Designing a minibinder against a Knr4/Smi1-like protein

The target is a Knr4/Smi1-like domain-containing protein from Gammaproteobacteria, and the sequence used here may be a single domain of it.

Target sequence: MKYKYVARVNIEDVHGIEKHFNVILPDDYKTVLPVLNRGKPSKDQLDISNRLECVVDYFINLSLVIQISKDINQENFIAVASDPFGNYYGYLKESNHISPIYFWDHEVNKFTKCSNSFSDFIKLLY

The starting binder is a helical miniprotein of 94 residues: SREEAFEKAIAKFKYYLKRRAKRHGVSEKKFEKYWKLIEKFLERQFEKSLEKVDDPDDLKAIKKALRKLYRYYRKILAALKAKNYAKLRRLLRQ

The predicted pose of the binder on its target:
């Protein structure tokens, strides 16, 4: 997997996200941020349970995560990637354990589980 | 401007749709033929979405109208993958 256009990670953005959502971001996501923050993946397709050939456009720049939650009116959603069509992939806060990645469909305002972790999400890309 | 925003969104729409259609055996010549119809359809839907808003030059309204266009991406791609051009033409007449 290669990533283009990766932006520098500011640790203050990580702390700001954790404080805002009152969570601890999973380590498998935090450890890879330096190589994929705002990055465009070379493998950009995945299949989820009810939707084939989903697309990843960019991984989310950490500086935008809180604003995205507000813009889409989903206060418990922590976006990690976007598609080119106004949808997002991310964590959904349901407890202090946030590990599964969900797909948010902006048209119907529904979540579909993609994977059990961010590491597994990356492994689904082809 | 409204027109610039539409052009940028349509370019992105075309980029991903063309790549996926090519992956499923649609020739570039065939794709470009139907792209003329797809673009006109998307422009009509964009204008329809803006007819119902108080300020059609408001950036939030424009962004919302553009996001609605992406609802058609999967339908158009499915018709192209199946090479069901009759179904595609029926969709694009709306």
């Amino acid at each position: 997997m290669k990533y283009k256009y990766v932006a520098r990670v500011n640790i203050e953005d990580v702390h700001g996200i954790e404080k805002h959502f009152n969570v601890i971001l999973p380590d498998d996501y935090k450890t890879v941020l330096p190589v994929l923050n705002r990055g465009k993946p070379s493998k950009d397709q995945l299949d989820i349970s009810n939707r084939l050939e989903c697309v990843v456009d960019y991984f989310i720049n950490l500086s935008l995560v809180i604003q995205i939650s507000k813009d889409i009116n989903q206060e418990n959603f922590i976006a990690v990637a976007s598609d080119p069509f106004g949808n997002y992939y991310g964590y959904l806060k349901e407890s202090n354990h946030i590990s599964p990645i969900y797909f948010w469909d902006h048209e119907v305002n529904k979540f579909t589980k993609c994977s059990n972790s961010f590491s597994d999400f990356i492994k689904l890309l082809y | 401007s409204r027109e610039e925003a539409f052009e940028k969104a349509i370019a992105k729409f075309k980029y991903y749709l063309k790549r996926r259609a090519k992956r499923h055996g649609v020739s570039e010549k065939k794709f470009e033929k139907y792209w003329k119809l797809i673009e006109k359809f998307l422009e009509r839907q964009f204008e329809k979405s803006l007819e119902k808003v108080d300020d059609p030059d408001d950036l939030k309204a424009i962004k919302k109208a553009l996001r609605k266009l992406y609802r058609y991406y999967r339908k158009i791609l499915a018709a192209l993958k199946a090479k069901n051009y009759a179904k595609l033409r029926r969709l694009l007449r709306q």

The site on the target combines strands and loops. The strands contribute D57, G86, N87, F103, W104 and D105, and the loops contribute K40, D44, Q45, R51, L52, E53, V55, P84, F85, H106, E107 and Y126. The binder faces this mixture of charged, polar and nonpolar groups with its first and third helices.

Binding has not been measured, and every structure and effect described here is a computed prediction. Each design is made from the current lead, the best design up to that point, and is compared with it.

1. What does Y70->W + R74->E, in the binder's third helix, do to the starting design? Predicted affinity falls, and the pair is dropped. Binder Y70 originally rests against target F85, while binder R74 lies along target R51 and hydrogen-bonds to the backbone of target L52. Glutamate would offer R51 an opposite charge, but it is shorter than arginine, and tryptophan needs more room than tyrosine. The variant cannot be placed reliably, and neither substitution can be singled out.

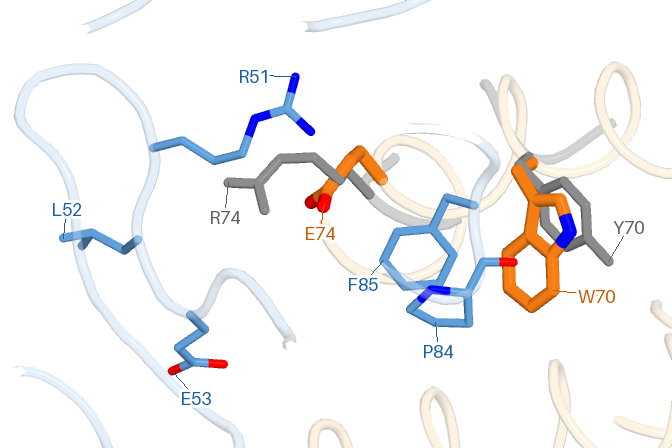
Y70->W + R74->E near target R51, L52 and F85, with old side chains in gray, new ones in orange and target residues in blue. Only one of the repeated predictions is pictured each time, with dashes for its possible hydrogen bonds; the discussion ignores those that don't recur across predictions.

2. How does Y73->F + K81->R, also in helix 3, compare? Predicted affinity is about the same, so the starting design remains the current lead. Phenylalanine meets target F85 as tyrosine does, and arginine keeps lysine's salt bridge to target E53. Binder L77 also comes against E53. Retaining both the ring and the positive charge probably explains why so little changes.

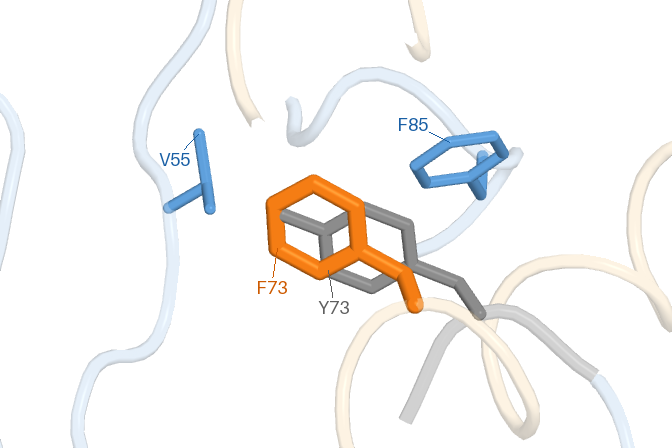
Y73->F beside target V55 and F85.

3. What happens with R20->V + Y73->F, one substitution in each contacting helix? The pair is predicted to destabilize the complex and is not kept. Binder R20 forms a salt bridge with target D44 and a hydrogen bond with target Q45, neither of which a valine side chain can make. Since Y73->F is tolerated in design 2, valine is the likelier cause, but without a dependable structure it is unclear whether lost bonds or its branched shape matter.

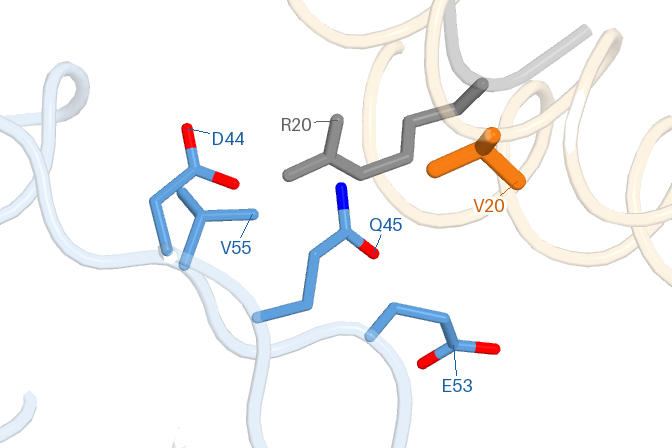
R20->V among target D44, Q45, E53 and V55.

4. What is the effect of Y16->N in helix 1? Predicted affinity falls, and the tyrosine stays. Binder Y16 lays its ring against target V55 and P84 and hydrogen-bonds to target K40 and D57. Asparagine can also form hydrogen bonds, but is probably too short and polar to cover that nonpolar patch. Its own contacts are uncertain.

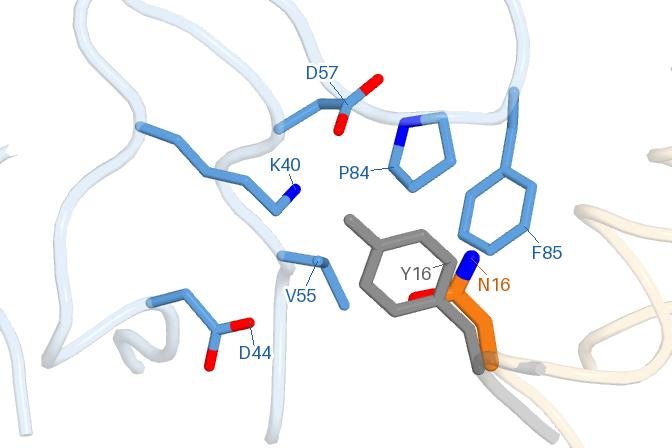
Y16->N with target K40, V55, D57 and P84.

5. How does the binder fare with Y16->L + R23->K in the same helix? These substitutions are predicted to destabilize the complex and are set aside. Leucine is nonpolar but lacks the flat ring that meets target V55 and P84. Lysine keeps the charge of binder R23, though it may not reproduce the hydrogen bond to target Q45. No trustworthy arrangement emerges, and either change could be responsible.

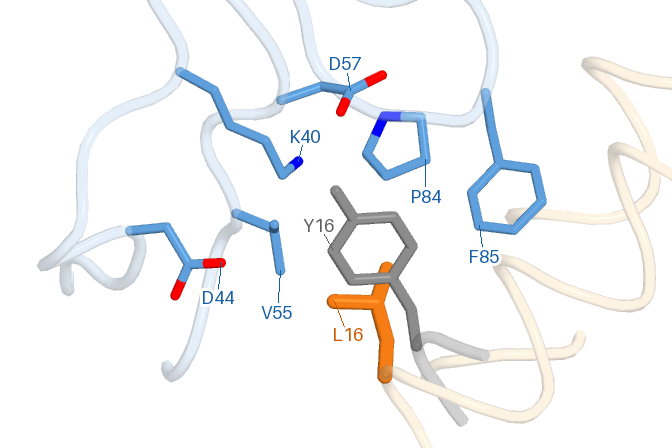
Y16->L with target V55, D57, P84 and F85.

6. Which way does Y16->V + R74->F, spanning both helices, move predicted affinity? It falls, leaving the starting design in place. Valine has much less reach toward target V55 and P84 than tyrosine, and phenylalanine's side chain cannot hydrogen-bond to the backbone of target L52. Both losses are plausible causes, although the variant's position on the target is unresolved.

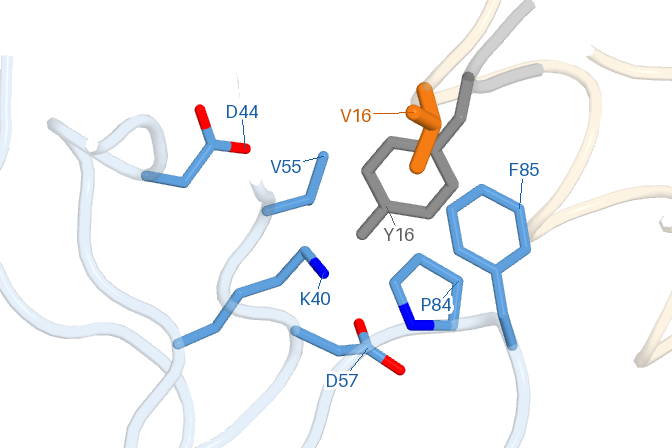
Y16->V near target K40, V55, D57 and P84.

7. What follows from R67->Q + K81->R in helix 3? Predicted affinity rises, and this design becomes the current lead. Binder Q67 lies against target H106, as the arginine does before it. Binder R81 keeps the salt bridge to target E53 and also presses against that residue, joined by binder L77. A closer fit around E53 may help, but design 2 carries K81->R without a gain, so the credit belongs to the pair.

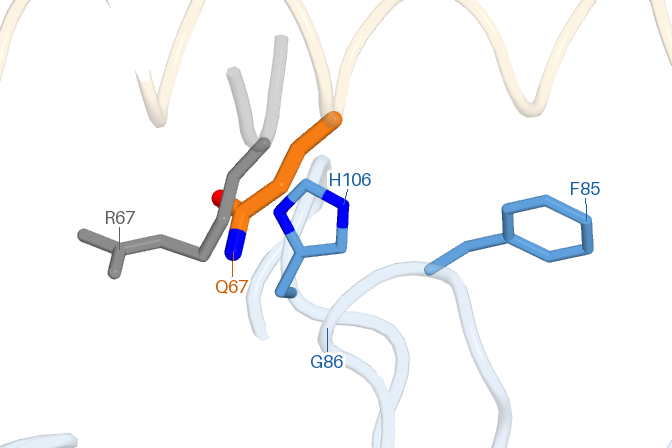
R67->Q beside target F85, G86 and H106.

8. What does Y73->F do on its own in this background? Predicted affinity holds roughly steady, and the current lead keeps its tyrosine. Either ring touches target V55 and F85, suggesting that the hydroxyl is dispensable here. Binder R20 gains a hydrogen bond to the backbone of target E53, and binder R23 leans on target Q45, with no evident benefit.

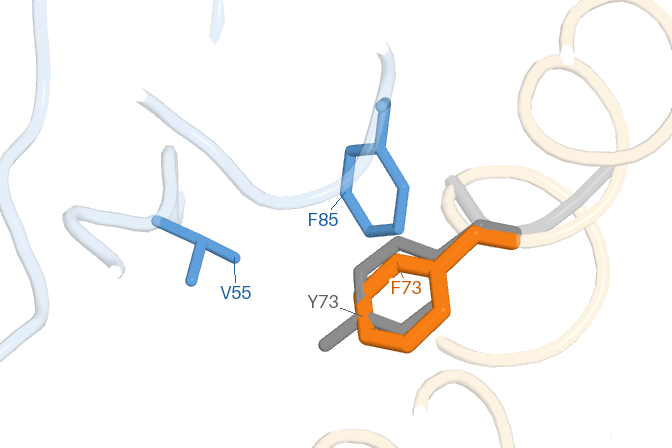
Y73->F with the side chains of target V55 and F85.

9. How does the complex respond to R71->Y + L77->H in helix 3? The pair is predicted to destabilize it greatly and is discarded. In the current lead, binder R71 forms a salt bridge with target E107, and binder L77 sits against target E53. Tyrosine removes the charge, while histidine puts a polar ring in place of an aliphatic side chain. Either could be costly, and the predicted structure is too uncertain to distinguish them.

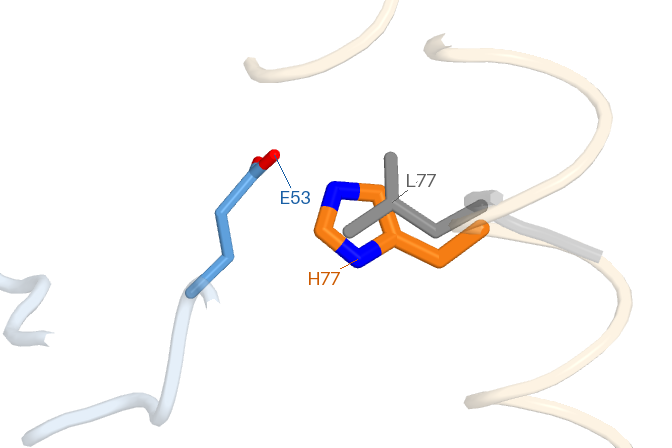
L77->H near target E53, with the variant superimposed on the earlier design's pose.

10. What comes of R81->Y, farther along that helix? Predicted affinity falls sharply, so the arginine is retained. Binder R81 lies against target E53 and pairs with its negative charge. Tyrosine offers bulk but cannot form a salt bridge, and the variant finds no reliable placement. Since lysine and arginine both serve here, positive charge appears to be what matters.

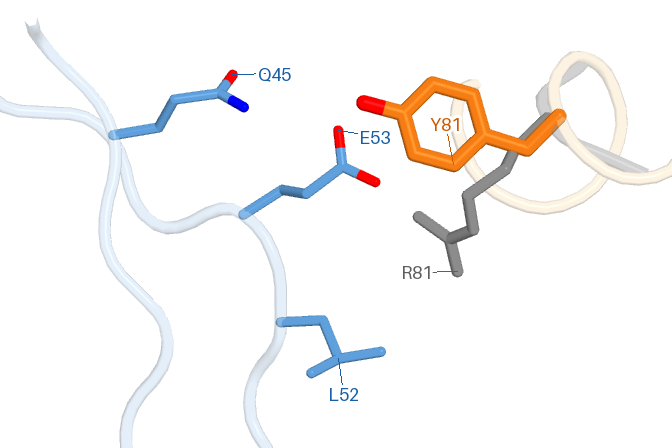
R81->Y overlaid on the earlier design's pose, with target Q45, L52 and E53.

11. What is predicted for Y16->N + Y70->W, one in each helix? Together they are predicted to destabilize the complex severely, and neither is kept. Asparagine replaces the binder ring that meets target V55, D57 and P84 and hydrogen-bonds to target K40 and D57. Tryptophan enlarges the ring facing target F85. The new contacts are unknown, but design 4 suggests that Y16->N accounts for at least part of the loss.

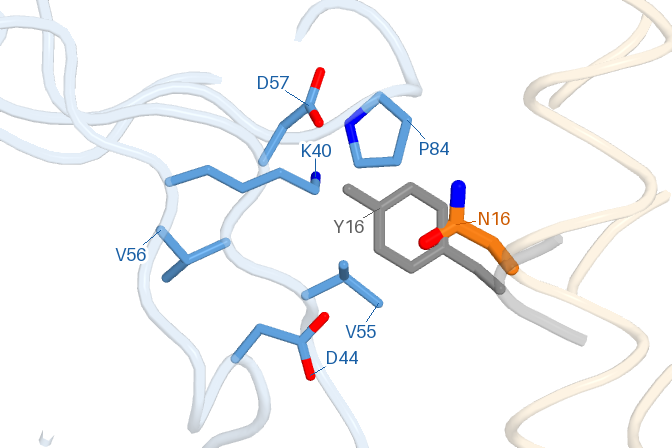
Y16->N among target K40, V55, V56, D57 and P84.

12. Where does R20->A + Q67->R, in helices 1 and 3, take the design? It is predicted to stabilize the complex and becomes the current lead, with binder R81 carried forward. Alanine gives up arginine's bonds to target D44 and Q45 and only grazes target E53, while the restored R67 still meets target H106. Binder Y16 now touches target F85, binder R23 reaches target Y126, and binder R74 hydrogen-bonds to the backbone of target E53. Binder K12 and Y16 lose their bonds to target D57, and Y16 also its bond to target K40. Alanine may let the helix settle in a way that the bulkier valine of design 3 does not, though neither substitution is tested alone.

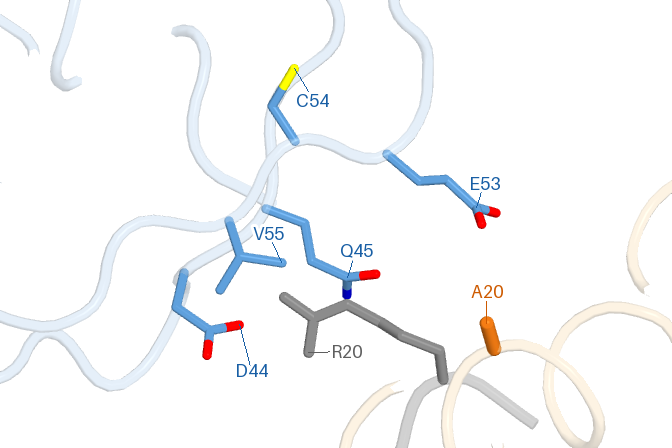
R20->A with target D44, Q45, E53 and V55.

13. What does R23->M in helix 1 bring? A large fall in predicted affinity follows, and the current lead is unchanged. Binder R23 rests against target Y126, near the acidic target E53. Methionine is also long and flexible, but lacks the flat, charged tip that suits both aromatic rings and carboxylates. That explanation is an inference, as the variant has no dependable bound structure.

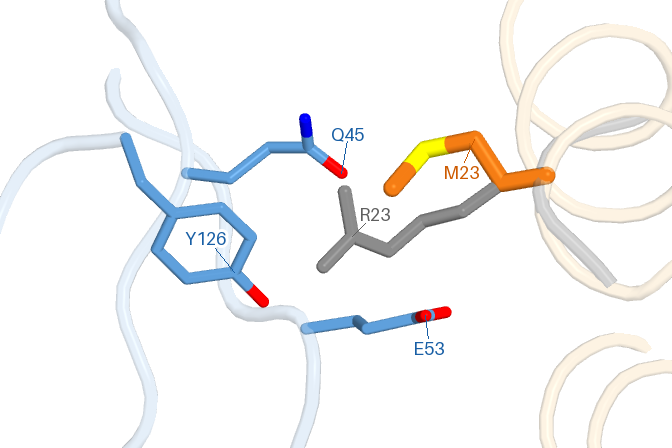
R23->M placed on the earlier design's pose, beside target Q45, E53 and Y126.

14. How does F13->D + L77->V, in helices 1 and 3, perform? It is predicted to destabilize the complex and is not adopted. Binder F13 contacts target F85, which aspartate scarcely reaches. Valine sits more closely against target E53 than leucine does, while binder H24 loses its close fit against E53. Putting a charge beside the nonpolar F85 may be the cost, but the two effects are not separated.

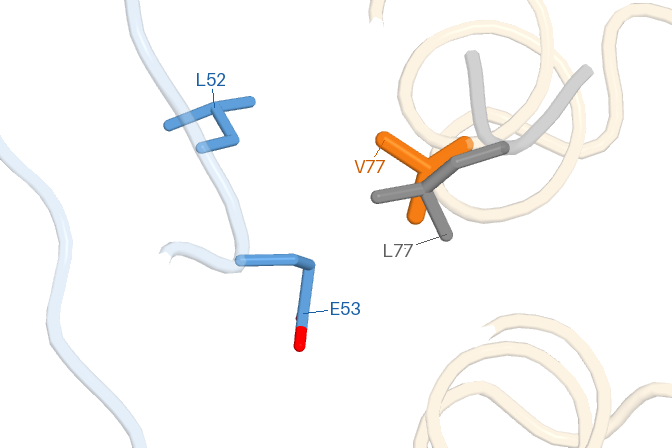
L77->V next to target L52 and E53.

15. What is the result of K12->I in helix 1? Predicted affinity rises greatly, making this the current lead. Lysine hydrogen-bonds to the backbone of target P84, whereas isoleucine only brushes that residue, so direct contact does not explain the gain. Elsewhere, binder A20 settles against target E53, binder L66 meets target F85, and binder Y70 hydrogen-bonds to target R51. Binder F13 and Y16 leave F85, and binder R74 loses its bond to the E53 backbone. Replacing the lysine may allow the whole binder to seat more favorably.

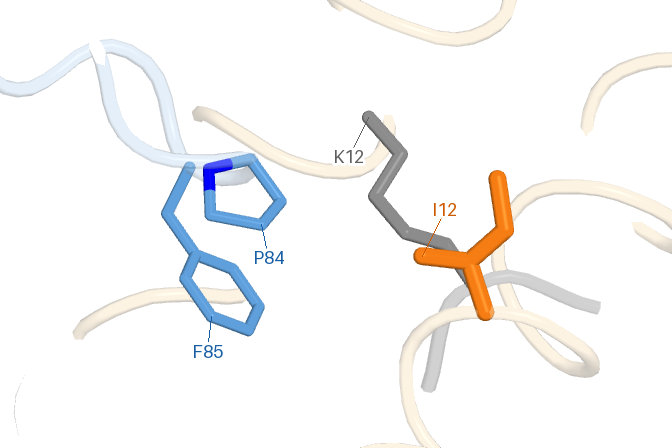
K12->I beside target P84 and F85.

16. What does R74->E in helix 3 do by itself? It is predicted to destabilize the complex strongly, so the arginine remains. Binder R74 lies against target R51 despite their like charges, whereas glutamate hardly reaches target R51 or L52. The contacts just gained by binder A20, L66 and Y70 disappear as well. Arginines can stack against one another, and that close fit may be worth more here than an opposite charge on a shorter side chain.

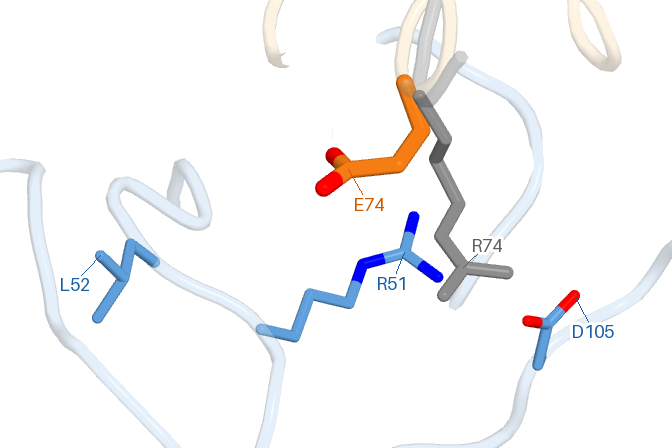
R74->E with target R51, L52 and D105.

17. How does Y70->W + Y73->F in helix 3 turn out? Predicted affinity falls steeply, and both tyrosines are kept. Binder Y70 hydrogen-bonds to target R51 and nestles against target F85, N87 and H106, of which tryptophan retains only F85. Binder F73 has no lasting contact where Y73 meets F85. Binder K68 and L77 gain contacts with target E107 and E53, respectively, but binder H24, L66 and R81 lose their fit against target E53, F85 and L52. Tryptophan is the likelier cause, since Y73->F alone is neutral in an earlier background.

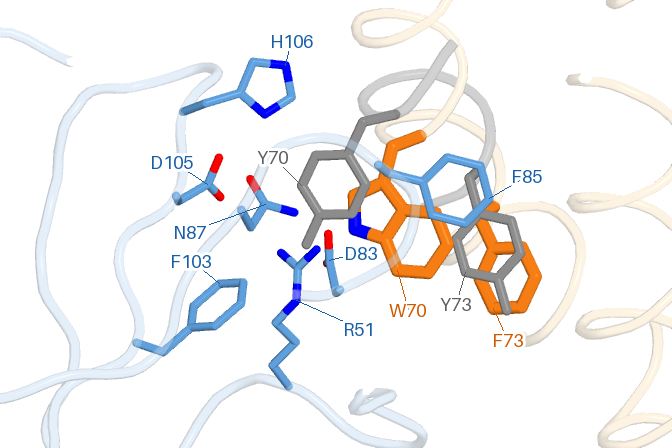
Y70->W + Y73->F among target R51, F85, N87 and H106.

The best design overall is design 15, which differs from the start by K12->I + R20->A + K81->R. Its predicted affinity is far higher, and its interface is modelled with confidence.

Final sequence: SREEAFEKAIAIFKYYLKRAAKRHGVSEKKFEKYWKLIEKFLERQFEKSLEKVDDPDDLKAIKKALRKLYRYYRKILAALRAKNYAKLRRLLRQ

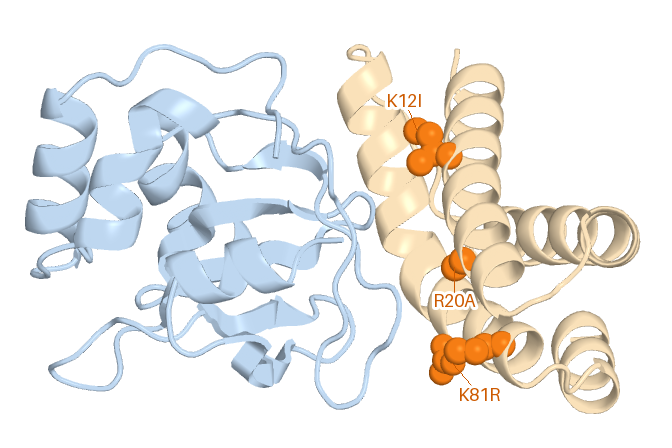
The whole final complex, with the target in pale blue, the binder in pale orange and the side chains that differ from the start as orange spheres.

The predictions favor a binder that covers the target's nonpolar V55, P84 and F85, here with binder Y16, L66, Y70 and Y73. Tyrosine is the preferred residue among those tried at binder position 16 and probably at 70, while position 73 can accept phenylalanine in at least some backgrounds. Isoleucine is favored over lysine at binder position 12, and a small alanine appears to suit position 20, although it is tested only in a pair.

Around this patch, the predictions favor long, positively charged side chains. Binder R19 pairs with target D44, binder R23 with target E53 and Y126, and binder R71 with target E107, while binder H24 adds a hydrogen bond to target E53 and binder R67 meets target H106. Single substitutions give the clearest support to binder R23, to R74 against target R51, and to R81, which ends up beside target L52.

The changes to avoid are shrinking binder Y16, removing the charge at 23 or 81, reversing it at 74 and, probably, enlarging Y70. At this site, predicted affinity seems to depend on how the two helices sit as a whole, and it can rise even when a salt bridge is lost.